A nanobody against a PTS system IIB subunit

The starting design was a 121-residue nanobody that sat with all three CDR loops and part of its framework against the target, the lactose/cellobiose-specific IIB subunit of a PTS system from Atopobiaceae.

The target sequence: MKKIDLFCSAGMSTSMLANKMQEVADAHGIQVKVEAFSSTAIDFQVEHDTPDCILLGPQVRFSFDDVNAKYGAKIPVGVIESADYGNLNGERVLKMAISLIKRGSTA

The starting nanobody: QVQLVESGGGLVQAGGSLRLSCAASGFTSSDYMTHWYRQAPGKEREWVAAIFLGNGVTHYADSVKGRFTISRDNAKNTVYLQMNSLKPEDTAVYYCNVDALSSKNSEYDYWGQGTQVTVSS

The two are predicted to dock like this:
Amino acid sequence: MKKIDLFCSAGMSTSMLANKMQEVADAHGIQVKVEAFSSTAIDFQVEHDTPDCILLGPQVRFSFDDVNAKYGAKIPVGVIESADYGNLNGERVLKMAISLIKRGSTA
Amino acid sequence: QVQLVESGGGLVQAGGSLRLSCAASGFTSSDYMTHWYRQAPGKEREWVAAIFLGNGVTHYADSVKGRFTISRDNAKNTVYLQMNSLKPEDTAVYYCNVDALSSKNSEYDYWGQGTQVTVSS
């Protein structure tokens, strides 16, 4: 089972998006676990419960270079598109995450 | 710094309407959601509706679909909750919330102080 971690501002929106992604995955028999965390938890999660994919919300896109430099060689890192976040488009975000996992990290 | 102030609550008879406002100051981006939550006495806080300020897309809890409308006026930095066909079970303190804003050194989760809505039977 692959682990997809969303890191965004704390709040309901990130959890709602993660839940939408999980619903799509379950409906298609895709073996993933999608969870949402505060952006401050990235280091802790990587150290204690390492994900297969790191997704950054649009509010924390400024962190992409730092996060990708630190973890991108082993864990693919992506930025959720603003429209997908706002629409809570779990399908598009899940497809992006799966594509990143399949291509592996490109650092 | 973002500050949120709710207004527009009050006492209304069942079947009536109210319009809540959430006035914000300190907006720096449109890449976040504004939410309405409500909390009735002795119950957990319940999510009601959300609007993405970037494109105006709205989301609703099933319990309020068709009766409540969330909207925005970005020029006034204000989000509204139009509540129609009110029921006694809608009685609660209503809170607006913005997803936490992030900077390089901090992350904030903003809530207003709430506005009381009371629906009499």

Numbering runs sequentially along each chain, without an antibody scheme. The binder's H35, W47, D99 and A100 gathered around the target's stretch from S9 to M16, where a loop enters a helix. The binder's M33 and CDR2 covered a second patch, from S82 to L88, and its D31 reached the target's R61. All structures and changes in binding here came from computation, not measurement.

The first round applied M33F/S102P to the starting design. M33 had rested against the target's S13, G86 and L88, and S102 against its F62. The predicted outcome for binding was an improvement, and the variant became the parent, the best design so far. Both positions kept their neighbors, and F33 also reached the target's Y85. The ring may have filled that patch better, though this round could not separate the mutations.

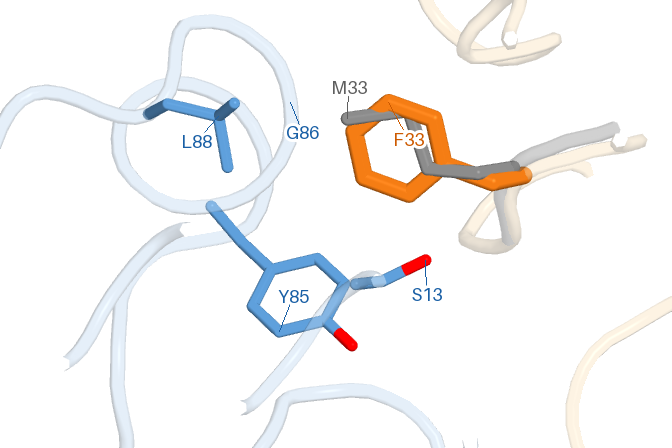
M33F is shown with the old side chain in gray, the new one in orange, and target residues S13, Y85, G86 and L88 in blue. Each close-up shows one of several predicted models, with close polar atoms joined by dashes; a bond that most other predictions lack is treated as absent in the text.

Next, F33Y added a hydroxyl to the ring lying on that patch. The computed outcome was no real change in binding, so the parent stayed. Y33 hydrogen-bonded to the target backbone at Y85 and G86, and traded L88 for M16. The new bonds may only have repaid the cost of taking the hydroxyl out of water.

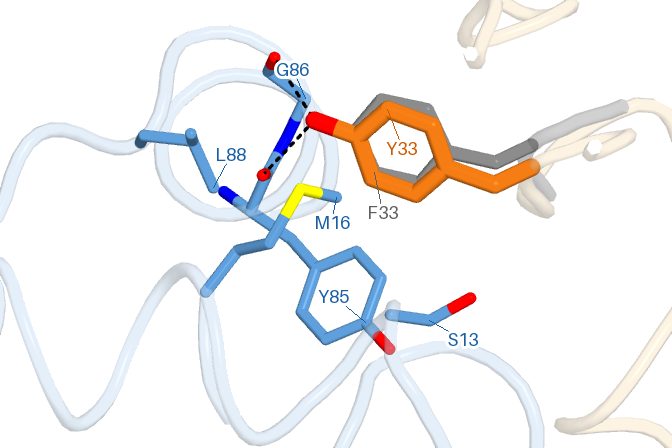
F33Y is shown with target residues S13, M16, Y85, G86 and L88.

N55Y/V57A changed two neighbors of the target's N87: N55 had hydrogen-bonded to it, and V57 had leaned on it. Afterward, the predicted affinity was about the same, and neither mutation was kept. Y55 gave up the bond and lay against the target's S82 and A83, while A57 still touched N87. Gains and losses may have cancelled.

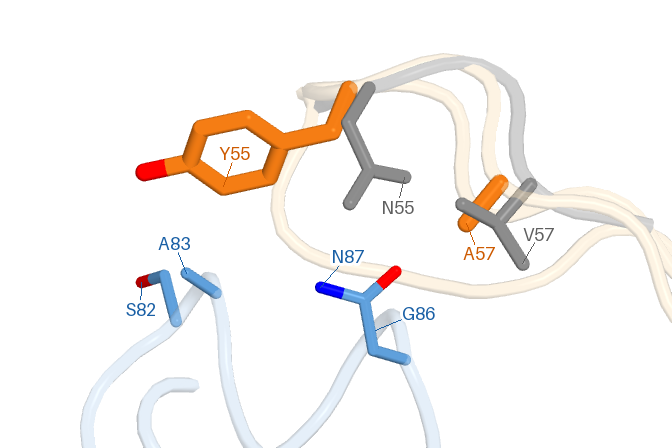
N55Y/V57A is shown with target residues S82, A83, G86 and N87.

F52T removed a CDR2 ring that had covered the target's Y85 and G86. This variant was one to drop, predicted to bind far worse. It could not be placed reliably on the target, so its contacts were unknown. Threonine was probably too small to replace the broad aromatic surface.

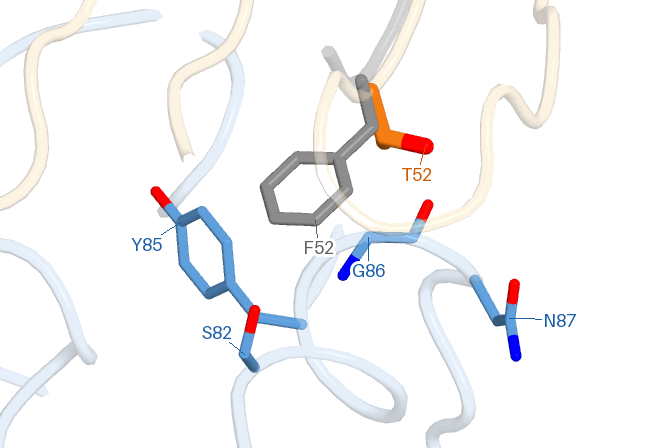
F52T is overlaid on the parent's pose, beside target residues S82, Y85, G86 and N87.

Round five tried N55T/D99R. N55 had bonded to the target's N87, while D99 had nestled against its S9, G11 and S13, hydrogen-bonding to S13. Edited this way, the binder was expected to bind far less strongly, and it was discarded. No dependable structure of the complex emerged. A long, positive arginine plausibly did not suit the aspartate's site, but N55T may have contributed.

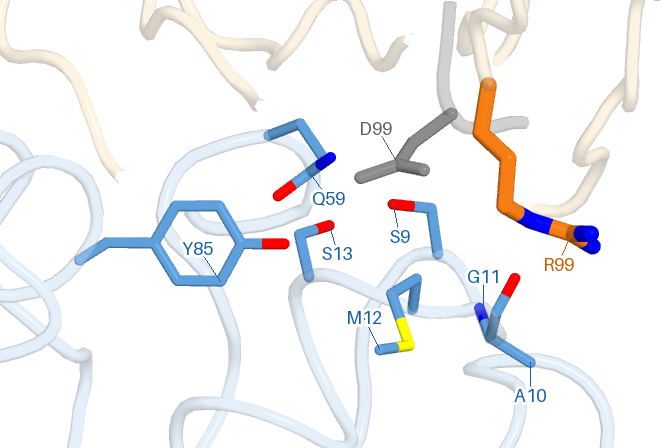
D99R is shown with target residues S9 through S13, Q59 and Y85.

Then came D31N/H35Q. D31 had formed a salt bridge with the target's R61 and a hydrogen bond with S82; H35 had touched the target's M12 and bonded to S13. The variant was predicted to bind worse and was set aside. N31 kept the S82 bond without the salt bridge, and Q35 only grazed M12 and S13. Either the lost charge or the looser fit could have been responsible.

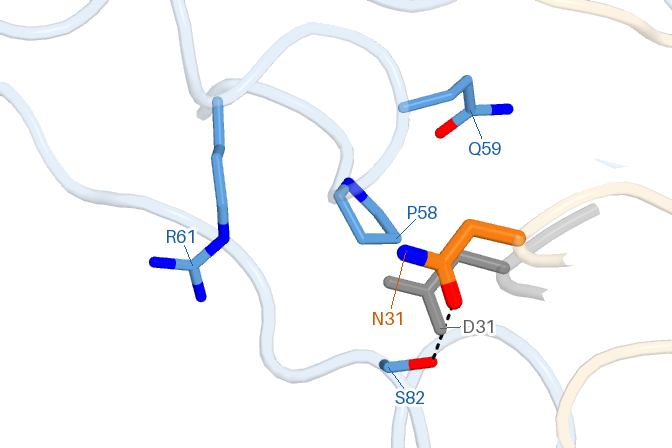
D31N is shown with target residues P58, Q59, R61 and S82.

F33Y/N55T revisited the ring beside the target's Y85 and the asparagine bonded to its N87. The modelled result was a decline in binding, so the parent stood. Y33 again bonded to the target backbone, while T55 hardly reached N87. Since F33Y alone had been neutral, N55T was the likelier cause. N55Y had also lost the N87 bond, but its new contacts, or the accompanying V57A, may have compensated.

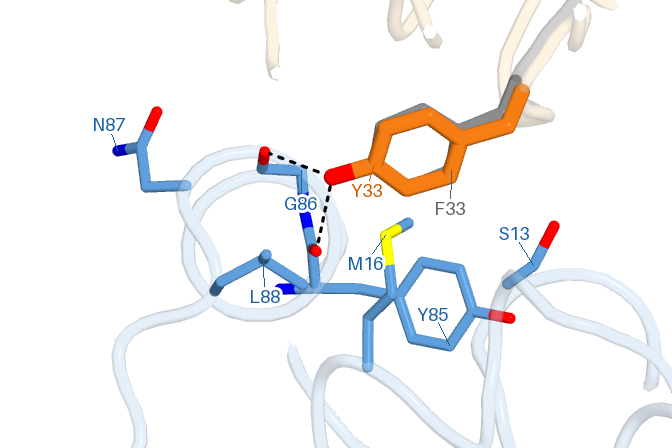
F33Y is shown with target residues S13, M16 and Y85 through L88.

D99E/L101A lengthened the acid bonded to the target's S13 and shortened a leucine that had no lasting contact. The outcome was a predicted gain in binding, and both mutations were carried forward. E99 kept a bond to S13 and reached the target backbone at M12 and S13, and A101 met the target's F62, although the binder's H35 lost hold of S13. Backbone amides at the start of a helix generally welcome a carboxylate, but either mutation could have supplied the gain.

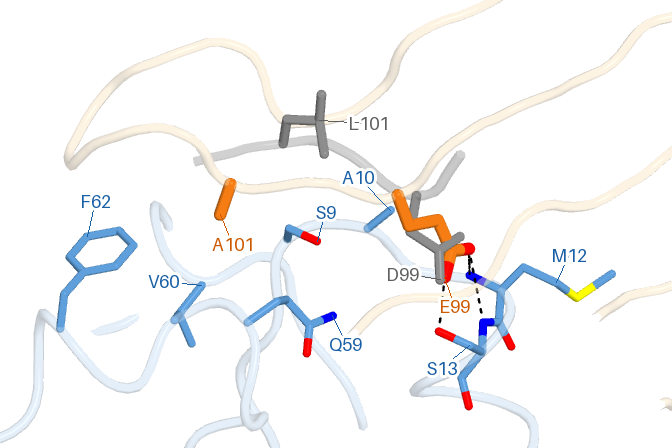
D99E/L101A is shown with target residues S9, A10, M12, S13, Q59, V60 and F62.

V57A, now alone, trimmed the valine resting on the target's N87. After this mutation the computed affinity was higher, giving a new parent. A57 only brushed the target's G86 and N87, while the binder's H59 settled against N87. The smaller side chain may have let its neighbor approach.

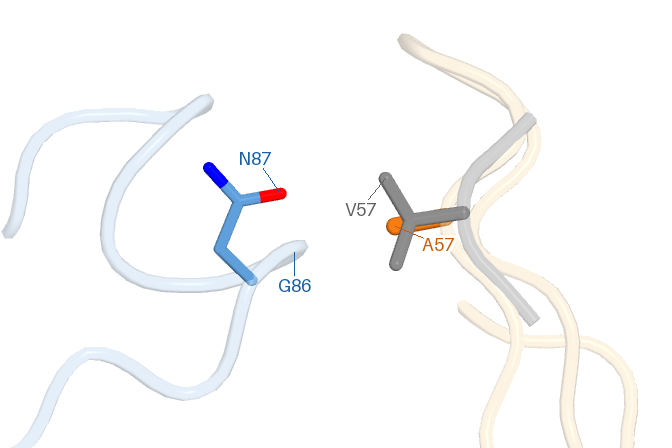
V57A is shown with target residues G86 and N87.

F33M restored methionine where the ring had touched the target's S13, Y85, G86 and L88. This one was dropped, with weaker predicted binding. M33 kept the other contacts but missed Y85. As a lone reversion, it suggested that the ring's reach had helped in the first round.

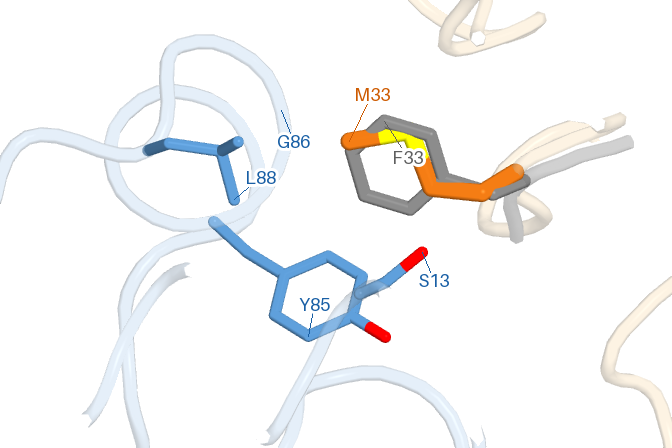
F33M is shown with target residues S13, Y85, G86 and L88.

Round eleven brought D31Q/Y108N. In this parent, D31 had touched the target's P58 and bonded to S82, and Y108 had lain against the target's V60. So edited, the binder was expected to bind about as strongly, and the parent was retained. Q31 kept the S82 bond, and N108 made no stable contact. The lost contacts apparently mattered little, and here D31 had no salt bridge to lose.

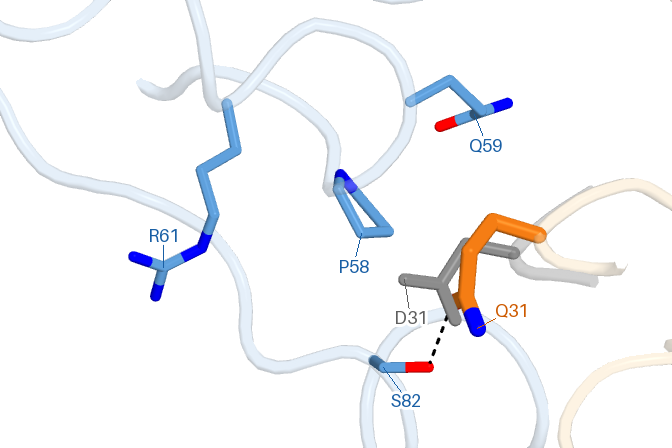
D31Q is shown with target residues P58, Q59, R61 and S82.

Y32N/E99D replaced a tyrosine that by then had no persistent contact, and shortened the acid bonded to the target's M12 and S13. The variant was predicted to bind better and became the parent. N32 hydrogen-bonded to the target's Q59. D99 bonded to the target's S9 and S13 and its backbone from G11 to S13, and the binder's H35 regained its S13 bond. Aspartate seemed to fit the loop closely now, but both swaps between the acids came with another mutation, so neither acid was shown to be superior.

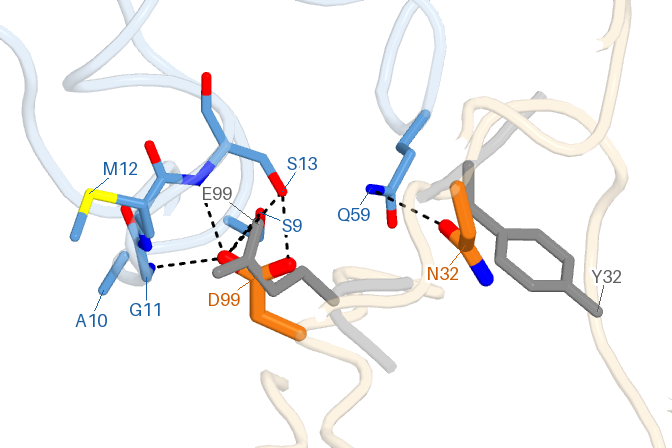
Y32N/E99D is shown with target residues S9 through S13 and Q59.

A57N/D99S altered the alanine skimming the target's G86 and N87, and the aspartate bonded along S9 to S13. The predicted result was a steep decline in binding, and the pair was rejected. N57 gained a hydrogen bond to N87, but S99 bonded only to the target backbone at A10. Losing the carboxylate's network probably dominated, though enlarging residue 57 may also have hurt.

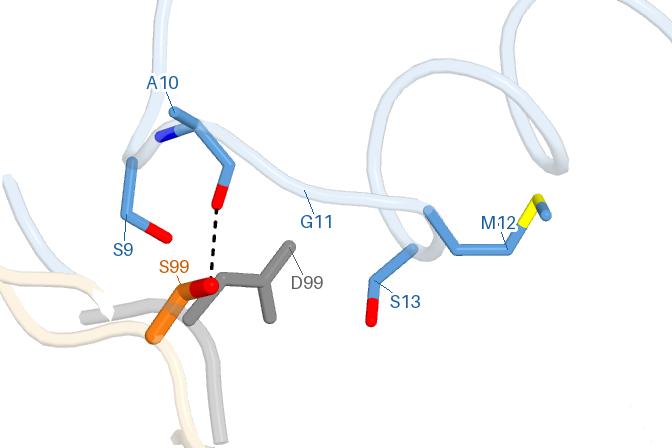
D99S is shown with target residues S9 through S13.

T28I/Y108G changed two residues that had no steady hold on the target. The outcome was a computed gain in binding, and both passed into the parent. Neither new residue engaged the target either. Elsewhere, the binder's P102 met the target's T40 and its H35 moved against S13, while its E107 lost a bond to S38. These scattered shifts did not clearly explain the gain.

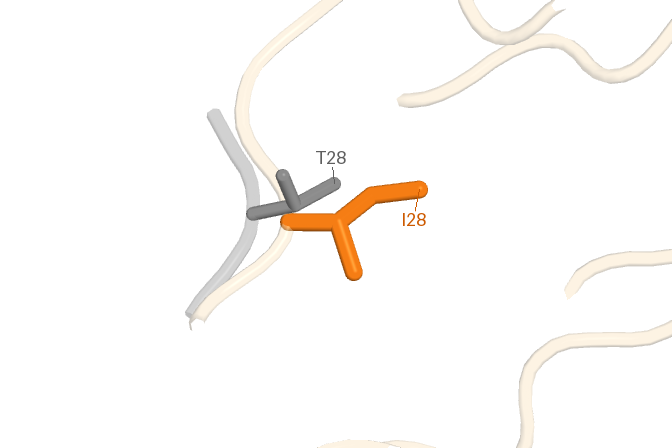
T28I is shown, with no target residue near enough to draw.

D31A/D99G removed two acids. D31 had been salt-bridged to the target's R61 again, also contacting P58, Q59 and S82, and D99 had bonded to the target's S9, M12 and S13. Afterward, the predicted affinity was far lower, and the parent stayed. A31 merely touched P58 and Q59, and G99 kept only a backbone bond to S9. The lost polar contacts were the likely cause, in unknown shares.

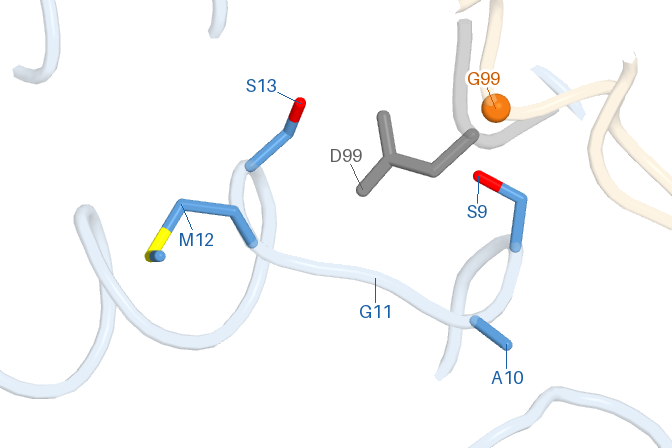
D99G is shown with target residues S9 through S13.

D99H changed only the aspartate bonded to the target's S9, M12 and S13. It was a variant to discard, predicted to bind far worse. H99 lay along the target's S9 to G11 and bonded to the A10 backbone, but the bonds to M12 and S13 were gone. This isolated position 99, and suggested that filling the site could not replace a carboxylate.

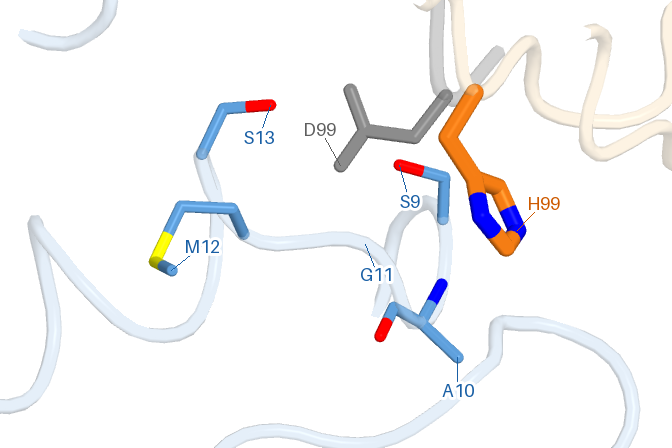
D99H is shown with target residues S9 through S13.

In H59F/P102L, the histidine had bonded to the target backbone at G86 and touched N87 and L88, while the proline had rested on the target's T40. The variant was predicted to bind about as well and was not adopted. F59 kept the packing without the bond, and L102 only skimmed the target's Q59 and V60. New bonds from the binder's backbone at S103 and K104 to the target's S39 and S63 may have offset the losses.

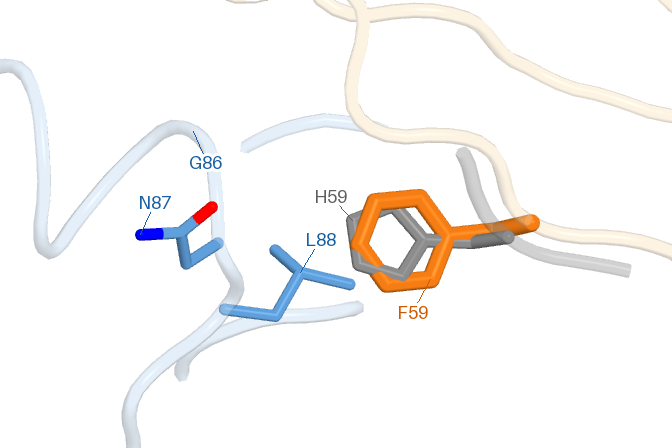
H59F is shown with target residues G86, N87 and L88.

The best design was therefore the parent from round fourteen, carrying T28I/Y32N/M33F/V57A/L101A/S102P/Y108G. It was predicted to bind far better than the start, and its interface was modelled with confidence.

Its sequence: QVQLVESGGGLVQAGGSLRLSCAASGFISSDNFTHWYRQAPGKEREWVAAIFLGNGATHYADSVKGRFTISRDNAKNTVYLQMNSLKPEDTAVYYCNVDAAPSKNSEGDYWGQGTQVTVSS

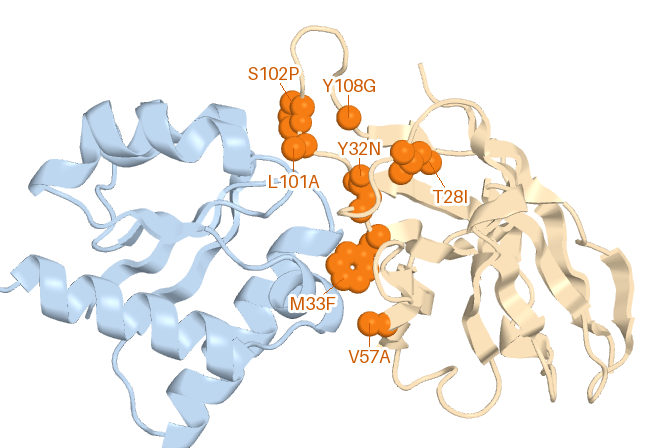
The whole final complex is shown with the target in pale blue, the binder in pale orange, and side chains that differ from the start as orange spheres.

Above all, the predictions favored an acid at binder position 99, aspartate in the best design, bonding where the target's S9 loop entered the helix at M12 and S13. They also favored aromatic rings at binder positions 33 and 52, over the target's Y85 and G86, and a small alanine at binder position 57. Around that core, on less direct evidence, the binder's D31, N32, H35 and N55 offered polar partners to the target's R61, Q59, S13 and N87, respectively. The changes to avoid were shrinking F52 to threonine, returning position 33 to methionine, probably putting threonine at 55, and giving up the acid at 99: every variant without it was predicted to bind far worse.